# Swapping side chains on a nanobody against a DUF2241 domain-containing protein

The target is a DUF2241 domain-containing protein.

Target sequence: MNGETSLEKLLQSMKPELNDGEYVFVTGIDPMSLPDVEVVGSFKEREGWTVILQRSSADALKLPYSYVCAWITLTVHSSLEAVGLTAAFATALGKAGISCNVMAAYYHDHIFVGVNDAQNAMAVLNALSRQ

Starting nanobody, numbered sequentially rather than by an antibody scheme: EVKLVESGGGLVQPGGSLRLSCAASGRTISTYVAGWYRQTPGKQRDLVAGISDSGIAWYGDSVKGRFTISRDNTKNTVYLQMNSLKPEDTAVYYCAAREAFPHSGESEFYWGQGTQVTVSS

In silico complex, binder last:
């Protein structure tokens, strides 16, 4: 079954969900060395790993961070080939004064925003989905 | 530096209406994102409504359809029209504004001092 790639239909079916908890981006550790910690995501960079985990886990491991964020999942199942979806929600958030970090994943896009921006981000994304 | 001053709060019966005003001074906020938040004692501030510099608005779920945010950039003022008021709308209402596309990953609002809205029969 071919997934929907129309930007208009993706936006109308998009439903943001706010995950519980606070999250941080850290580096200086290999995610495979963290078997007892729930790693939300990781990305291998030339300088090392970027790892996304719960703030409480980073504190327990004494890993430094400067950005505390909320994790939002877009529940629509978008094609990795879809055009314009990332630009649409990143622009809408930017117009609301919200910086976001996007992780495109196999099933969903995931958005990380400052923890104090979570309510605004959810409201902006919901408004966008109803266009 | 931006200074925000709210007005228009007061006591109103359930089902009534109020219009809040937020006058900005010190700097024009025509290119800023603006919004209204509310807080009851012992709770964090909740989003009521926000509005972009171009007039695109978004609302908290509990007020959607009843409240309308607007702005008049010629008066450097932001408004909140509150209709069909309910006792649960009772709170201190704060005006807020910040620059769009913030320089850093963190966003900081300028805040007013707040105006009390009380909805009771």

Every structure and outcome here is a computed prediction, with nothing measured.

## Leucine in place of Arg98

The binder's Arg98, in CDR3, forms a salt bridge with target Asp117, hydrogen-bonds to the Ala96 backbone and rests against Gly97. How does leucine compare?

Result: The candidate ranks far lower than the starting design, which remains the baseline. No reliable binding pose emerges, probably because leucine supplies neither the charge nor the hydrogen bond.

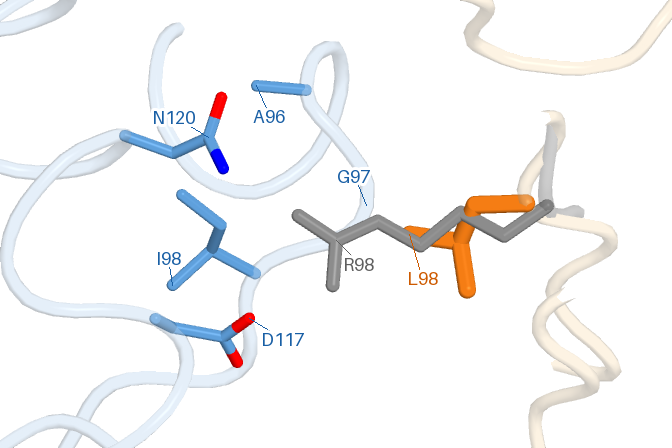
Leucine (orange) in place of Arg98 (gray), overlaid on the earlier pose near target Ala96, Gly97 and Asp117 (blue). Only one of the repeated predictions is pictured each time, with dashes for its possible hydrogen bonds; the text counts only contacts that most of the models share.

## Asparagine in place of Gly105

Gly105 in the binder's CDR3 only grazes target Ser99. What does a small polar side chain do here?

Result: The ranking hardly moves, and the baseline stays. Asparagine meets target Tyr67, while binder Arg98 loses its hydrogen bond to target Ala96, so gain and loss may cancel.

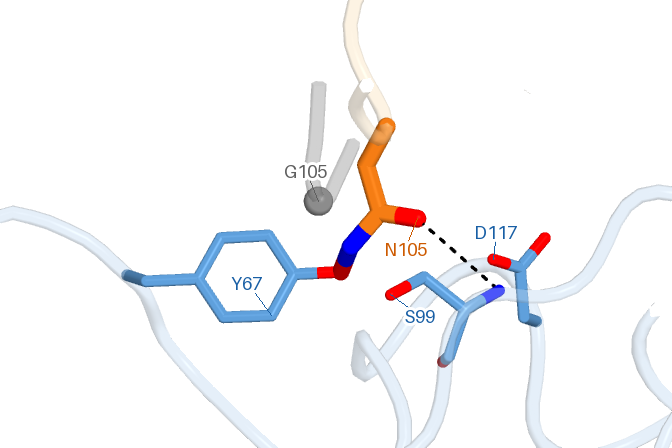
Asparagine in place of Gly105, with target Tyr67, Ser99 and Asp117.

## Tryptophan in place of Phe101

The binder's Phe101, in CDR3, lies against target Gly94 and Lys95 and shares a backbone hydrogen bond with Gly94. What happens with a larger ring?

Result: It ranks about the same and is not kept. Tryptophan merely brushes Gly94, which suggests that phenylalanine's contacts contribute little.

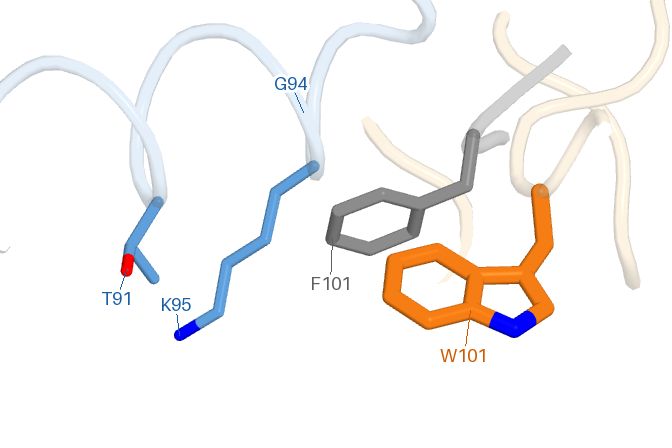
Tryptophan in place of Phe101, with target Thr91, Gly94 and Lys95.

## Tryptophan in place of Arg98

Binder Arg98 reaches target Ala96, Gly97 and Asp117 with a flexible, charged side chain. Can a flat aromatic one do that job?

Result: This swap ranks far lower and is dropped. The nanobody has no dependable placement. Tryptophan can donate a hydrogen bond, but a neutral, rigid ring likely makes a poor partner for Asp117.

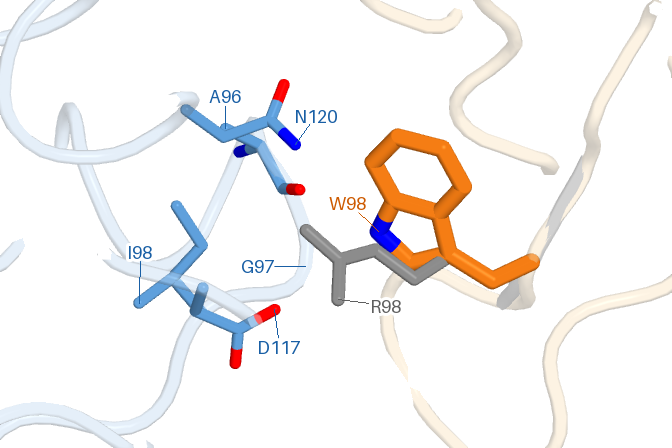
Tryptophan in place of Arg98, overlaid on the earlier pose near target Ala96, Gly97 and Asp117.

## Phenylalanine in place of Trp58

Trp58 in the binder's CDR2 covers the target's helical residues Ala96, Ala123 and Val124 and hydrogen-bonds to Asn120. How does a smaller aromatic fare?

Result: Phenylalanine ranks far lower, so tryptophan stays. The predicted complex becomes uncertain, plausibly because the new ring covers less nonpolar surface and lacks tryptophan's NH donor.

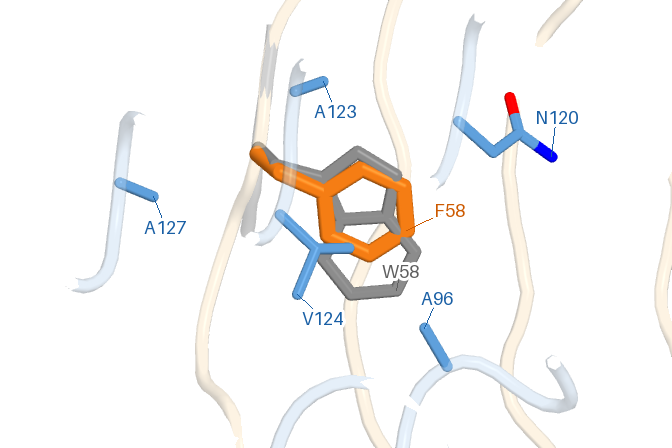
Phenylalanine in place of Trp58, with target Ala96, Asn120, Ala123 and Val124.

## Tyrosine in place of Val33

The binder's Val33, in CDR1, sits against target Ala96. What does a long aromatic side chain change?

Result: The design falls far lower in the ranking, and valine is retained. No clear pose is found, perhaps because tyrosine is too large for the space beside the target helix.

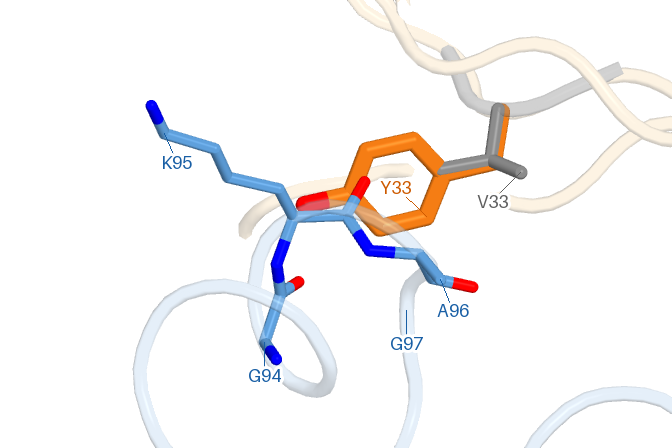
Tyrosine in place of Val33, overlaid on the earlier pose near target Lys95, Ala96 and Gly97.

## Alanine in place of Arg98, proline in place of Ala100

In the binder's CDR3, Arg98 engages target Ala96, Gly97 and Asp117, while Ala100 skims Gly94, Lys95 and Gly97. What comes of shortening one and stiffening the other?

Result: The pair ranks far lower and is set aside, with no trustworthy pose. Losing the salt bridge could be explanation enough, though proline's effect cannot be separated.

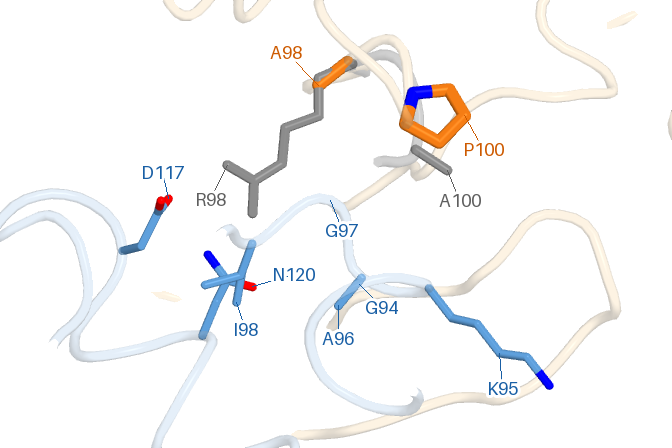
Alanine in place of Arg98 and proline in place of Ala100, overlaid on the earlier pose near target Gly94, Gly97 and Asp117.

## Tyrosine in place of Trp58, aspartate in place of Glu106

Binder Trp58 touches target Ala96, Asn120, Ala123 and Val124, whereas Glu106 in CDR3 has no regular partner. How do a hydroxyl-bearing ring and a shorter acid perform?

Result: Together they rank far lower, and neither is kept. The docking is unresolved. Suspicion falls on position 58 because of its contacts, but this candidate cannot assign the blame.

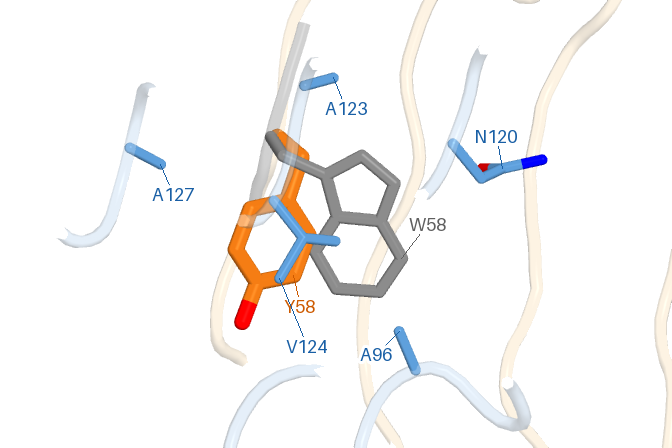
Tyrosine in place of Trp58, overlaid on the earlier pose near target Ala96, Asn120 and Val124.

## Histidine in place of Val33

Binder Val33 makes a nonpolar contact with target Ala96. Does a compact, polar ring suit that spot?

Result: Histidine ranks far lower, leaving the baseline unchanged. As with tyrosine, no convincing complex appears, suggesting that rings fit poorly where valine sits.

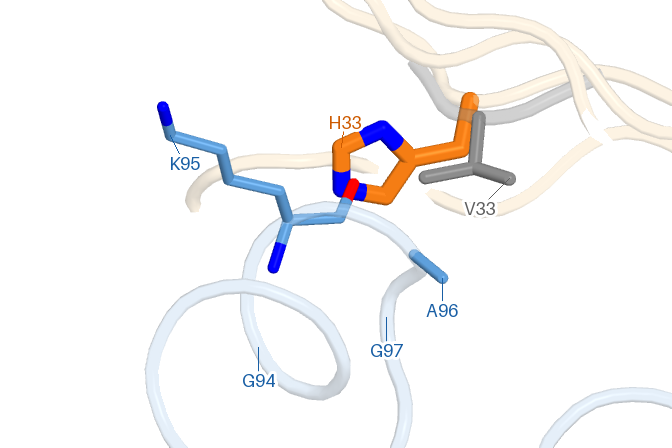
Histidine in place of Val33, with target Lys95, Ala96 and Gly97.

## Asparagine in place of Glu99, serine in place of Phe101

In the binder's CDR3, Glu99 lightly touches target Gly97, and Phe101 contacts Gly94 and Lys95. What follows from removing both a charge and a ring?

Result: The candidate ranks higher and becomes the baseline. Neither new residue holds a steady target contact, but the pose shifts. Binder Ser52 now hydrogen-bonds to the target's Lys95 backbone and meets Ala96, while binder Val33 moves from Ala96 to Gly97. Binder Arg98 gives up its hydrogen bond to Ala96 and its packing against Gly97. The altered loop may let the nanobody settle more comfortably, though this pair alone cannot show which swap matters.

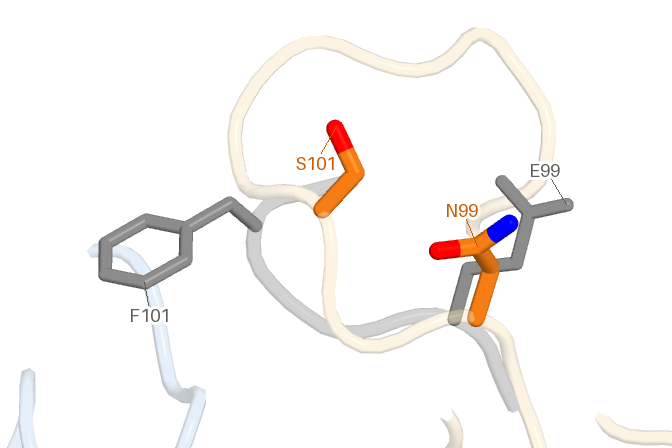
Asparagine in place of Glu99 and serine in place of Phe101, with the old binder overlaid on the new pose.

## Glycine in place of Ser54, arginine in place of Ser107

The binder's Ser54 (CDR2) just reaches target Lys95, and its Ser107 (CDR3) grazes Asn116. What if one shrinks and the other grows?

Result: This combination ranks lower, so both serines stay. Arg107 leans on target Tyr67, but Gly54 has no lasting contact and binder Val33 loses target Gly97. Those losses may outweigh the gain, with either swap potentially responsible.

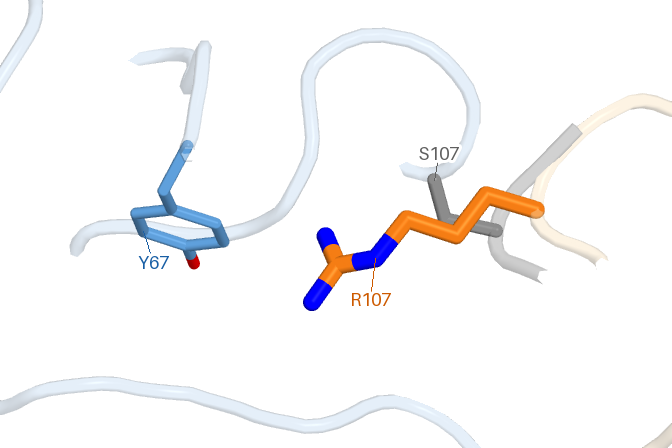
Arginine in place of Ser107, with target Tyr67.

## Glutamate in place of Asn99

Binder Asn99 has no consistent target contact. Does restoring the original glutamate matter while Ser101 remains?

Result: It ranks higher and is carried forward. Glutamate has no steady partner either, so contacts do not explain the gain. This baseline differs from the start only by Ser101, which points to serine as the useful half of the earlier pair.

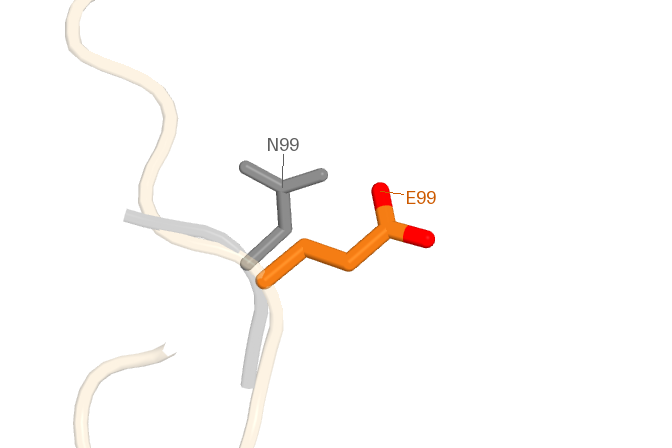
Glutamate in place of the binder's Asn99.

## Tyrosine in place of Trp58

In the current pose, binder Trp58 lies across target Ala96, Asn120, Ala123 and Val124, still hydrogen-bonding to Asn120. How does tyrosine do as a single swap?

Result: Tyrosine ranks far lower and is discarded, with no well-defined pose. Since phenylalanine also fares badly, the site probably favors tryptophan's broad ring and the particular position of its donor.

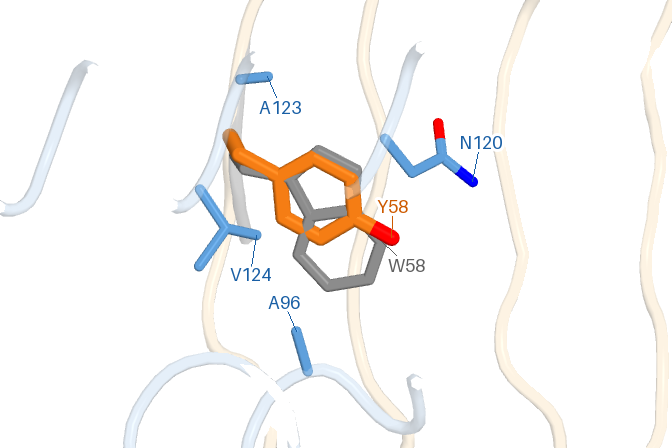
Tyrosine in place of Trp58, with target Ala96, Asn120, Ala123 and Val124.

## Glycine in place of Pro102

Pro102 in the binder's CDR3 originally touched target Gly97 but now has no persistent contact. What does a more flexible backbone do?

Result: The two designs rank roughly level, and proline stays. Glycine also finds no regular partner, so rigidity here seems to matter little.

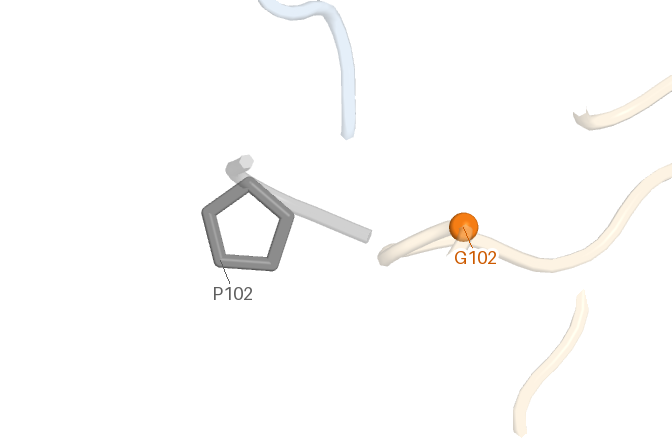
Glycine in place of Pro102, with the old binder overlaid on the new pose.

## Tryptophan in place of Ser52

The binder's Ser52, in CDR2, hydrogen-bonds to the backbone of target Lys95 and nestles against Ala96. What is the effect of a much larger side chain?

Result: The swap ranks far lower and is not adopted. The prediction settles on no firm arrangement, likely because tryptophan removes the hydroxyl and crowds a close approach to the helix.

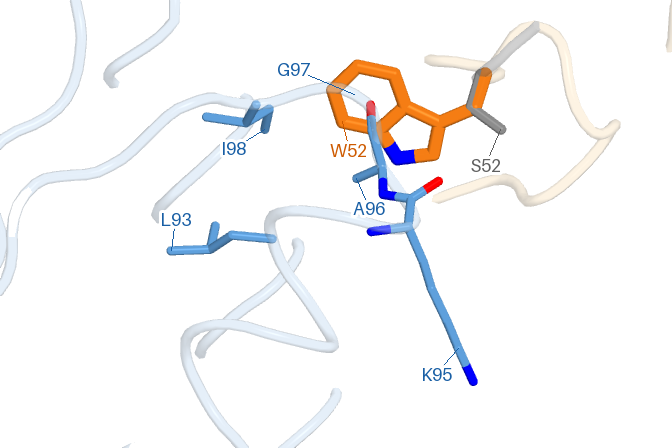
Tryptophan in place of Ser52, overlaid on the earlier pose near target Lys95, Ala96 and Gly97.

## Tyrosine in place of Ile56

Ile56, also in the binder's CDR2, makes only glancing contact with target Lys95. How does an aromatic ring compare?

Result: Tyrosine ranks higher and joins the baseline. It rests against both Lys95 and Ala96, and its longer, flatter shape probably covers nonpolar surface that isoleucine misses.

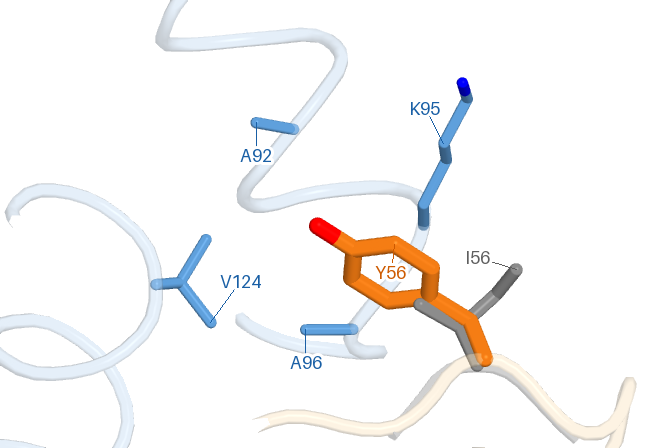
Tyrosine in place of Ile56, with target Ala92, Lys95, Ala96 and Val124.

## Tyrosine in place of Arg98

Binder Arg98 now hydrogen-bonds to the backbone of target Gly97 and retains its salt bridge with Asp117. What does tyrosine offer here?

Result: The candidate ranks far lower, and arginine remains. No reliable pose survives. Every replacement tried here is uncharged, which fits the idea that pairing with Asp117 anchors the complex.

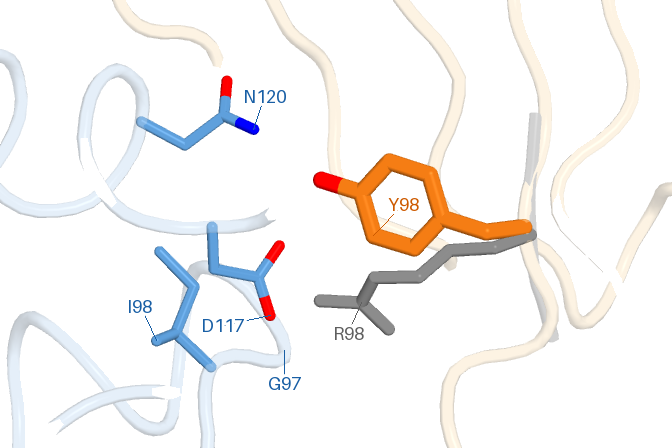
Tyrosine in place of Arg98, overlaid on the earlier pose near target Gly97, Asp117 and Asn120.

## The final design

The best design carries tyrosine in place of Ile56 and serine in place of Phe101. It ranks far higher than the start, although its predicted interface is only moderately certain.

Final sequence: EVKLVESGGGLVQPGGSLRLSCAASGRTISTYVAGWYRQTPGKQRDLVAGISDSGYAWYGDSVKGRFTISRDNTKNTVYLQMNSLKPEDTAVYYCAAREASPHSGESEFYWGQGTQVTVSS

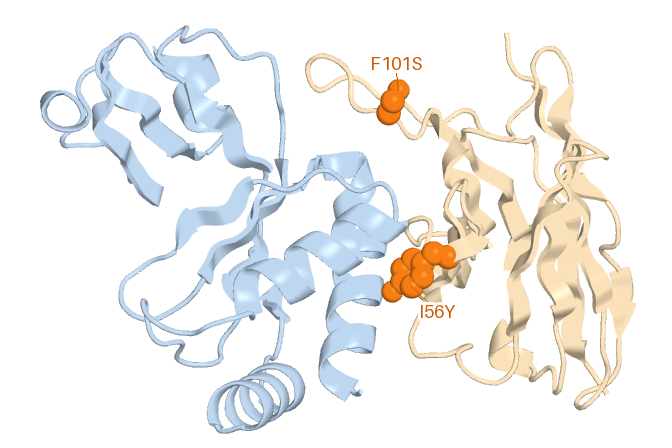
The final complex, with the target pale blue, the binder pale orange and the side chains that differ from the start as orange spheres.

## What this target wants from a binder

The predictions favor two binder anchors: arginine at 98, pairing with target Asp117 and the Gly97 backbone, and tryptophan at 58, covering Ala96 and Val124 while hydrogen-bonding to Asn120. Against target Lys95 and Ala96, they favor a small hydrogen-bonding serine at binder position 52 and an aromatic tyrosine at 56. At 101, serine is preferred to a large ring, despite touching less of the target.

Other modelled contacts go untested by swaps. In the binder's framework, Tyr37 hydrogen-bonds to target Asn120, Arg45 and Leu47 make backbone hydrogen bonds to Gln119, and Asp61 pairs with Arg130, which also lies near the like charge of binder Lys64. In CDR3, Glu108 and Phe109 meet target Asn116.

The changes to avoid, by these predictions, are uncharged residues at 98, smaller aromatics at 58, rings at 33 and bulk at 52. Extra contact is no guarantee either, since neither candidate that gains a contact with target Tyr67 ranks higher.